Target: probable 4-hydroxybenzoyl CoA thioesterase

Target sequence: MTAMTAPFVSEVEVRFRHCDPAGIVFYPRYFEMINDFVEEWFDKGMGLPFHALHVDRQIGTPLASVQCDFTAPSRWHEKLRQELAVRRIGGASFGADVRFVGPDGATRLKAALTIVTVNLRTMRSTAIPDDLRQRMQAFLITG

Starting minibinder sequence: GNSAEDDELLDKIISQAFKGGSKDDYKKAIKEFLKEFKKNVKNMNEEEIEEFISGFMKKLKKELKKQGVSEEEIYAIFSELGEKVDDILQ

A model of the two together, with the target as the first chain:
């Protein structure tokens, strides 16, 4: 009976810069798309854009690890639904699950991200700021 | 467009650019390809656009491999080409 929160959702169009000669996304380009999507989530989903965190507050959010499954090809000009849910919130790290879904409803990739909050002045991990922690709750999956 | 006609055009672009046999000849090939693409793109549907660009990329990749260009360099060339194509399409 736990109410589930909604994922953060946006859309990306597959451009030729993402594609190999067969017109299919070359896998490293998905990581560029994932990075852009995480940045969009911070900005549009949580209201904490990267420049406010990184420049103004000297807090970095580097990726500590990523596990990605590529489950179906994506082609030039397709519009992919991008979904992000927070899997867990730790002291100085959090997990995010990302899914890209094609217009046919098929999953194209699934990625499990681990992100660490870092004090950029010391380059050491630091506790997730209270406001970031609170805003992530809206996207926390409880299942 | 006509895929047989496109194949002949793309073959001509590649053969003329690579007459010297240098890996840097790809710059000439890309420049001429983009010129032809700009000229024809508004008369193409999405499938025709994809086929034309993919056809060029396949032929260019084949020639670059023949010249001994590494996969990593080919990939970088294709990323640059894709950006220019994307600019034309916007």
């Amino acid at each position: 009976m736990t109410a589930m929160t909604a994922p953060f959702v946006s859309e990306v169009e597959v451009r030729f810069r993402h594609c190999d000669p067969a017109g299919i996304v070359f896998y490293p380009r998905y990581f560029e798309m994932i990075n852009d999507f995480v940045e969009e989530w911070f900005d549009k989903g949580m209201g904490l854009p990267f420049h406010a965190l990184h420049v103004d507050r000297q807090i970095g959010t580097p990726l500590a690890s990523v596990q990605c499954d590529f489950t179906a090809p994506s082609r030039w000009h397709e519009k992919l639904r991008q979904e992000l849910a927070v899997r867990r919130i730790g002291g100085a790290s959090f997990g995010a699950d990302v899914r890209f879904v094609g217009p046919d409803g098929a999953t194209r990739l699934k990625a499990a991200l681990t992100i660490v909050t870092v004090n950029l002045r010391t380059m050491r991990s630091t506790a997730i700021p209270d406001d970031l922690r609170q805003r992530m709750q809206a996207f926390l999956i409880t299942g | 467009g006509n895929s047989a006609e496109d194949d002949e055009l793309l073959d001509k672009i590649i053969s003329q650019a690579f007459k010297g046999g240098s890996k840097d000849d790809y710059k000439k090939a890309i420049k001429e390809f983009l010129k032809e693409f700009k000229k024809n793109v508004k008369n193409m549907n999405e499938e025709e656009i994809e086929e034309f660009i993919s056809g060029f990329m396949k032929k260019l990749k084949k020639e670059l491999k023949k010249q001994g260009v590494s996969e990593e360099e080919i990939y970088a060339i294709f990323s640059e080409l894709g950006e220019k194509v994307d600019d034309i399409l916007q």

All structures here are computed rather than measured, so read every change in binding as a prediction.

## Variant 1: p.Glu46Gln + p.Gly82Tyr

The binder's Glu46, in helix 3, rests against target Trp76 and His77 and hydrogen-bonds to the latter. Its Gly82, in helix 4, just grazes target Phe16 and Arg17. Can p.Glu46Gln + p.Gly82Tyr out-bind the starting design?

No, it is predicted to fall far short, and no reliable bound arrangement emerges. Tyrosine may not fit where glycine sits, though either mutation could be responsible. The start remains the working design.

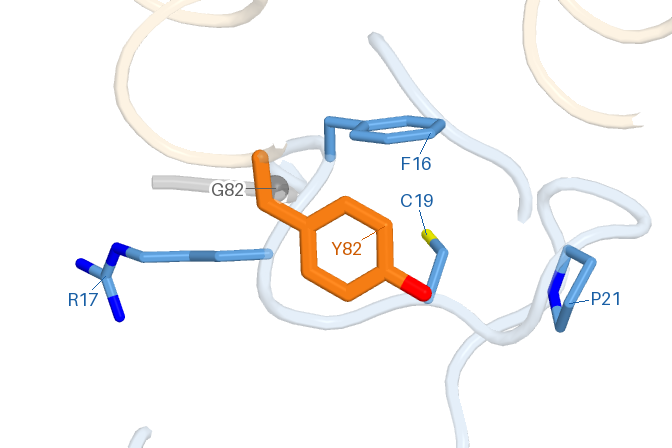
The p.Gly82Tyr mutation, with the old residue in gray, the new one in orange and target Phe16, Arg17, Cys19 and Pro21 in blue. These views use one predicted model apiece and draw its polar contacts as dashes; the description keeps to bonds found in a majority of the models.

## Variant 2: p.Asp86Phe

Binder Asp86, in helix 4, touches target Arg15 and Phe16, hydrogen-bonds to the backbone of Phe16 and Arg17, and forms a salt bridge with Arg17. Should p.Asp86Phe bind worse than the working design?

Yes, far worse in the prediction, and it is set aside. Its placement is uncertain, but phenylalanine can supply neither the charge nor the hydrogen bonds, which probably explains the loss.

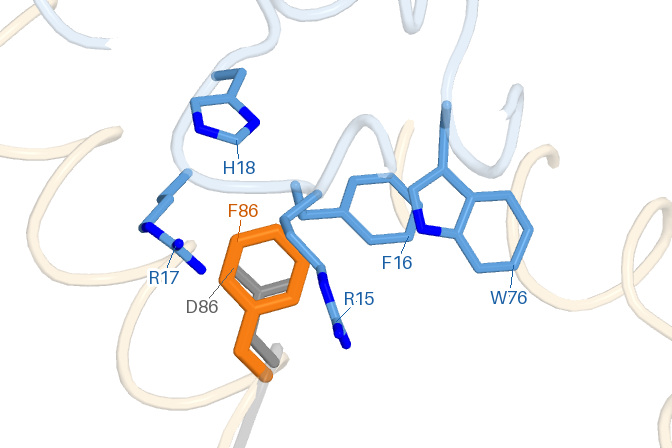
The p.Asp86Phe variant overlaid on the earlier design's pose, near target Arg15, Phe16 and Arg17.

## Variant 3: p.Ser79Tyr

Binder Ser79, in helix 4, scarcely reaches target Arg17 and Arg29. What does p.Ser79Tyr do to the interaction?

It tightens the modelled interaction. Tyr79 lies against both arginines, and binder Ile49 gains a contact with target Phe16. The ring likely offers the arginines a broad surface that serine lacks. This mutation joins the working design.

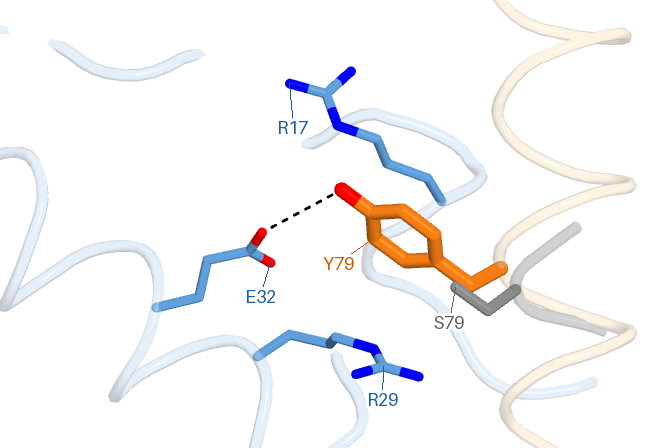
The p.Ser79Tyr mutation with target Arg17, Arg29 and Glu32.

## Variant 4: p.Lys58Leu

In the working design, Lys58 of helix 3 only brushes target Pro21. Would you expect p.Lys58Leu to loosen the binder's hold?

No, the predicted hold is about the same. Leucine settles against Pro21, but this nonpolar contact apparently adds little. Lys58 stays.

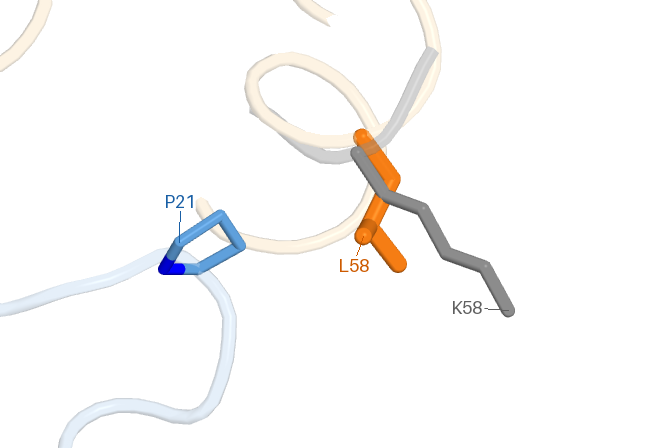
The p.Lys58Leu mutation beside target Pro21.

## Variant 5: p.Asp86Glu

Binder Asp86 pairs with the charge of target Arg17 and bonds to the backbone of Phe16 and Arg17. What verdict would you give p.Asp86Glu?

Unfavourable: computed binding drops sharply, with no dependable pose. Glutamate keeps the charge but is one carbon longer, suggesting that the carboxylate's exact position matters. Asp86 stays.

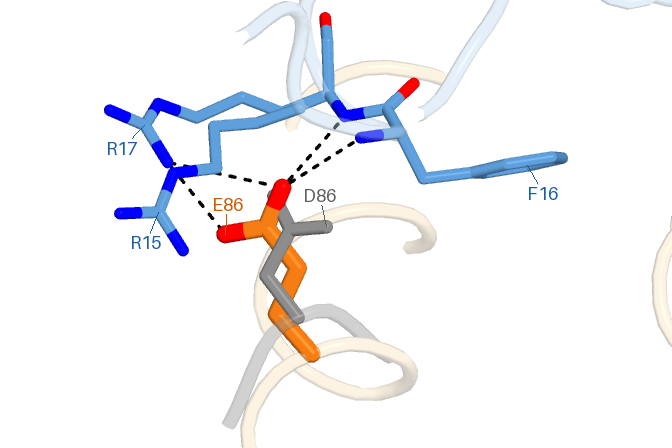
The p.Asp86Glu mutation with target Arg15, Phe16 and Arg17.

## Variant 6: p.Glu50Asp + p.Phe78Arg

Binder Glu50, in helix 3, forms a salt bridge with target Arg75 and touches Trp76. Binder Phe78, in helix 4, leans on target Pro21. Can p.Glu50Asp + p.Phe78Arg out-bind the working design?

No, it is predicted to fall far short and is dropped. The model cannot place it with confidence. The shorter acid may miss Arg75, or arginine may bring charge into a nonpolar contact; the pair does not separate these effects.

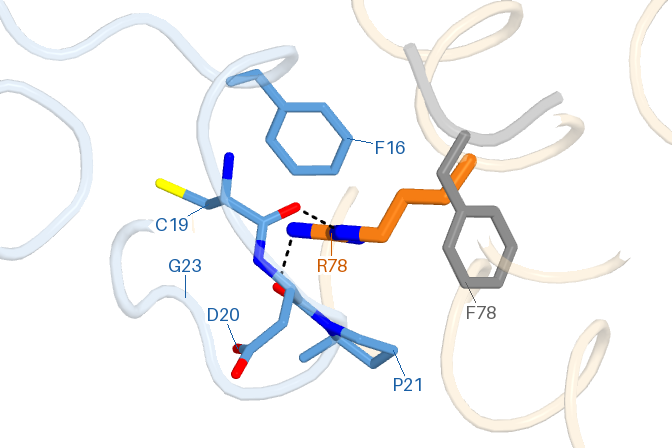
The p.Phe78Arg mutation with target Phe16, Asp20, Pro21 and Gly23.

## Variant 7: p.Tyr79Ile

Binder Tyr79 lies against target Arg17 and Arg29. Should p.Tyr79Ile bind worse than the working design?

Yes, it is expected to bind far worse, and its contacts are unresolved. Isoleucine is shorter and branched, so the site may reward a flat ring's reach more than nonpolar character alone. Tyr79 stays.

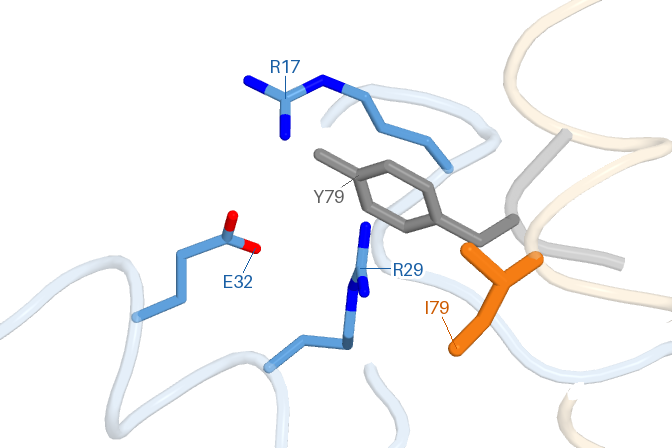
The p.Tyr79Ile mutation with target Arg17, Arg29 and Glu32.

## Variant 8: p.Ser54Val + p.Tyr79Asp

Binder Ser54, in helix 3, hydrogen-bonds to the backbone of target Pro21, while binder Tyr79 meets target Arg17 and Arg29. What does p.Ser54Val + p.Tyr79Asp do to the interaction?

It loosens the predicted interaction and leaves the pose in doubt. Valine cannot make serine's hydrogen bond, and aspartate may be a poor substitute for the ring even beside two positive charges. Neither effect is isolated here, and the pair is set aside.

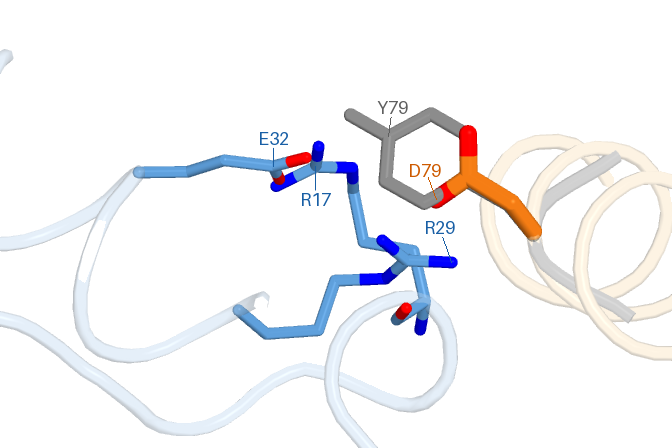
The p.Tyr79Asp mutation with target Arg17, Arg29 and Glu32.

## Variant 9: p.Met57Ile

Binder Met57, in helix 3, sits against Asp20 and Pro21 in a target loop. Would you expect p.Met57Ile to loosen the hold?

Yes, the modelled hold loosens greatly, with no trustworthy pose. Flexible, unbranched methionine probably follows the loop's contour better than isoleucine can. Met57 stays.

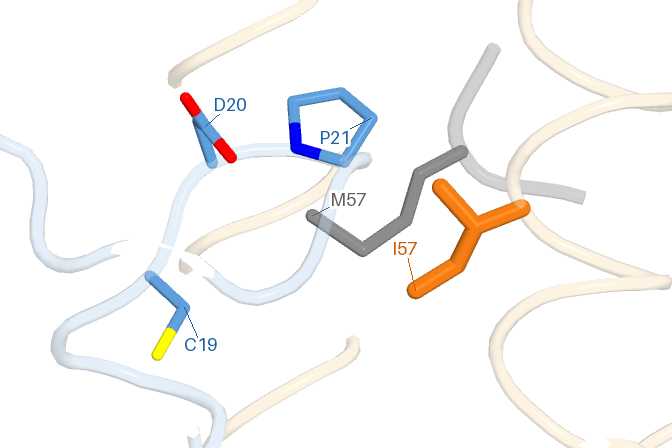
The p.Met57Ile mutation with target Cys19, Asp20 and Pro21.

## Variant 10: p.Glu46Lys + p.Tyr79Asn

Binder Glu46 hydrogen-bonds to target His77 and touches Trp76, while binder Tyr79 contacts target Arg17 and Arg29. What verdict would you give p.Glu46Lys + p.Tyr79Asn?

Unfavourable: predicted binding goes down, and the new contacts cannot be read reliably. Reversing the charge near His77, removing the ring, or both could be the cause. Neither mutation is kept.

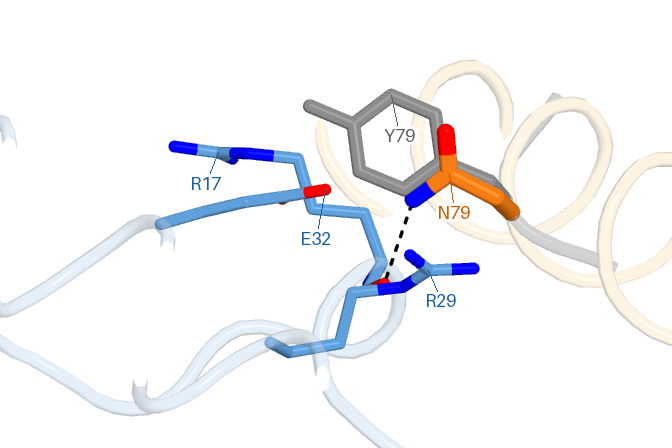
The p.Tyr79Asn mutation with target Arg17, Arg29 and Glu32.

## Variant 11: p.Asp86Asn

Binder Asp86 engages both the side chain of target Arg17 and the nearby backbone. Can p.Asp86Asn out-bind the working design?

No, it falls far short in the prediction and finds no convincing pose. Asparagine is nearly the same size but neutral, which points to a need for the charged carboxylate. Asp86 stays.

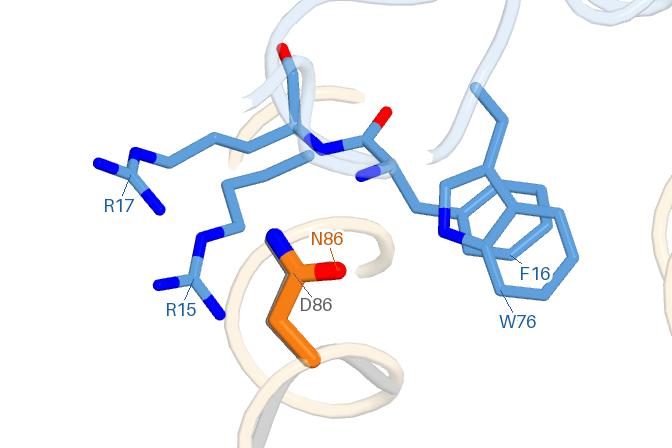
The p.Asp86Asn variant overlaid on the earlier design's pose, with target Arg15, Phe16, Arg17 and Trp76.

## Variant 12: p.Ile53Val

Binder Ile53, in helix 3, presses against target Phe16. Should p.Ile53Val bind worse than the working design?

No, it is predicted to bind better. Val53 still touches Phe16, so the contacts do not explain the gain, although the smaller side chain may fit more easily. This mutation is carried forward alongside Tyr79.

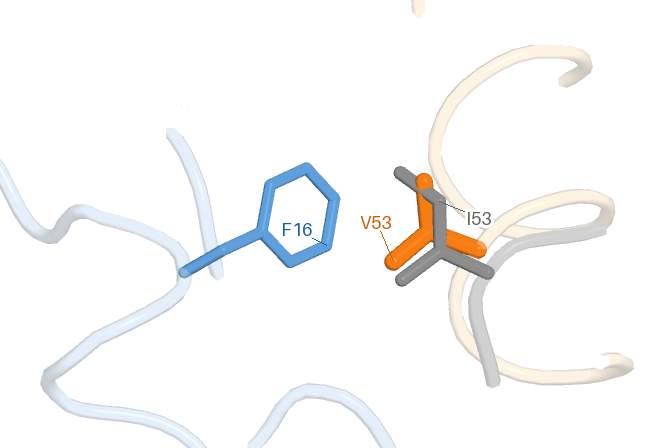
The p.Ile53Val mutation beside target Phe16.

## Variant 13: p.Ser54Val + p.Phe78Leu

Binder Ser54 hydrogen-bonds to the backbone of target Pro21, and binder Phe78 rests on the same proline. What does p.Ser54Val + p.Phe78Leu do to the interaction?

It tightens the computed interaction. Val54 trades the hydrogen bond for contact with target Gly23, while Leu78 stays on Pro21. Binder Met57 now reaches target Phe16, and binder Lys61 reaches Pro21; the binder's Met57 and Tyr75 both lose touch with target Asp20.

The two aliphatic side chains may seat the binder more snugly around this loop, though neither can take the credit alone. Both enter the working design.

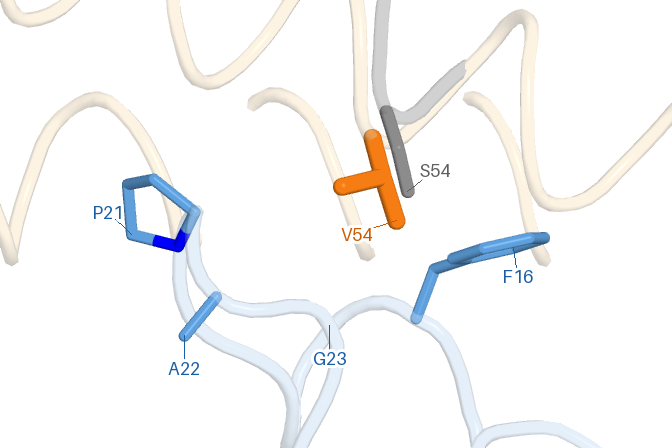
The p.Ser54Val mutation with target Phe16, Pro21, Ala22 and Gly23.

## Variant 14: p.Asp86Pro + p.Leu89Tyr

Binder Asp86 makes polar bonds to target Phe16 and Arg17. One turn along helix 4, Leu89 touches target Phe16 and Trp76. Would you expect p.Asp86Pro + p.Leu89Tyr to loosen the hold?

Yes, the predicted hold is far weaker and the pose uncertain. Proline removes the carboxylate and may distort the helix, while tyrosine's own effect is unknown. The pair is dropped.

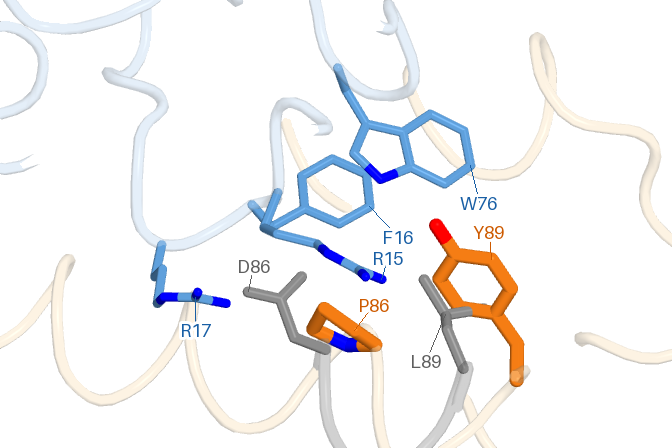
The p.Asp86Pro + p.Leu89Tyr variant overlaid on the earlier design's pose, with target Arg15, Phe16, Arg17 and Trp76.

## Variant 15: p.Gly82Trp

Binder Gly82 makes only glancing contact with target Phe16 and Arg17. What verdict would you give p.Gly82Trp?

Unfavourable: modelled binding falls steeply, without a clear bound arrangement. Together with the earlier tyrosine variant, this suggests that the helix passes too close to the target to admit a large ring. Gly82 stays.

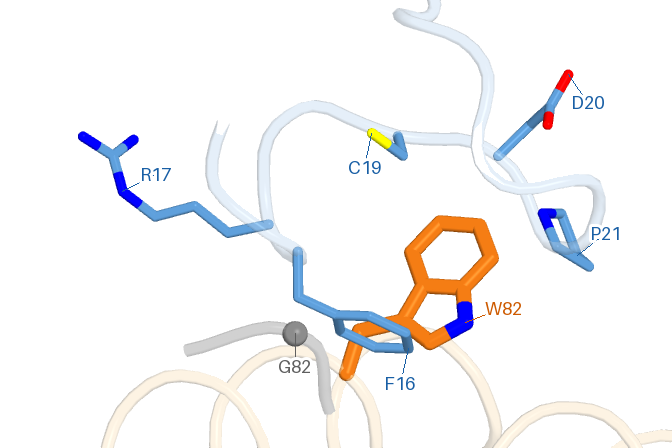
The p.Gly82Trp mutation with target Phe16, Arg17, Cys19, Asp20 and Pro21.

## Variant 16: p.Met57Ile

In the current working design, Met57 touches target Phe16 and Pro21. Can p.Met57Ile out-bind that design in these new surroundings?

No, it is predicted to fall short. Ile57 keeps the contact with Pro21 but loses Phe16, consistent with a need for methionine's reach and flexibility. Met57 stays.

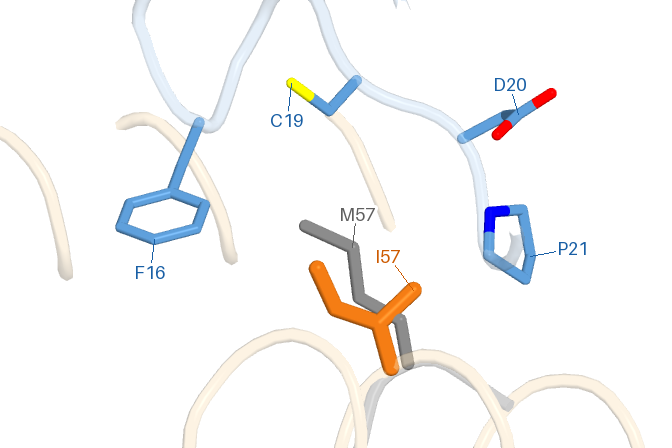
The p.Met57Ile mutation with target Phe16, Cys19, Asp20 and Pro21.

## Variant 17: p.Val53Tyr

Binder Val53 sits against target Phe16. Should p.Val53Tyr bind worse than the working design?

Yes, it is expected to bind worse. Tyr53 still meets Phe16, but binder Met57 shifts its contact from target Phe16 to Asp20. The larger ring may crowd its neighbour away from a better position. Val53 stays.

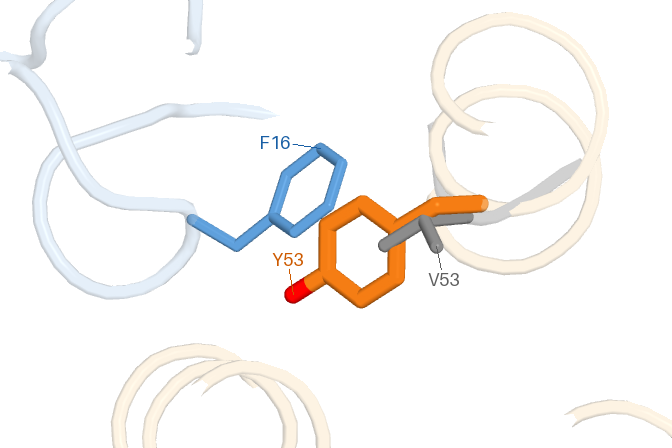
The p.Val53Tyr mutation beside target Phe16.

## What the predictions favour

The best design is variant 13, which carries p.Ile53Val + p.Ser54Val + p.Phe78Leu + p.Ser79Tyr and is predicted to bind far better than the start.

Final sequence: GNSAEDDELLDKIISQAFKGGSKDDYKKAIKEFLKEFKKNVKNMNEEEIEEFVVGFMKKLKKELKKQGVSEEEIYAILYELGEKVDDILQ

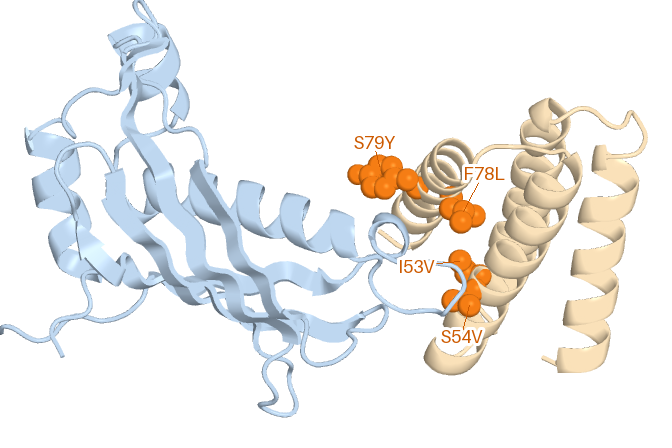
The whole final complex, with the target in pale blue, the binder in pale orange and side chains that differ from the start as orange spheres.

Around target Arg17, the predictions favour aspartate at binder position 86, apparently for both its length and its charge, and tyrosine at 79 to lie against Arg17 and Arg29.

Around target Phe16 and Pro21, they favour nonpolar side chains of moderate size: valine at binder position 53, flexible methionine at 57, and valine at 54 paired with leucine at 78. The binder's Ile49, Val85 and Leu89 complete the cover over Phe16. Its Glu46 and Glu50 bond to target His77 and Arg75, respectively, although none of these five positions is tested alone. Binder position 58 accepts lysine or leucine about equally.

The predictions argue against replacing the binder's Asp86, even with glutamate or asparagine, and against giving up the ring at 79, putting isoleucine at 57, or adding a bulky aromatic at 53 or in place of Gly82.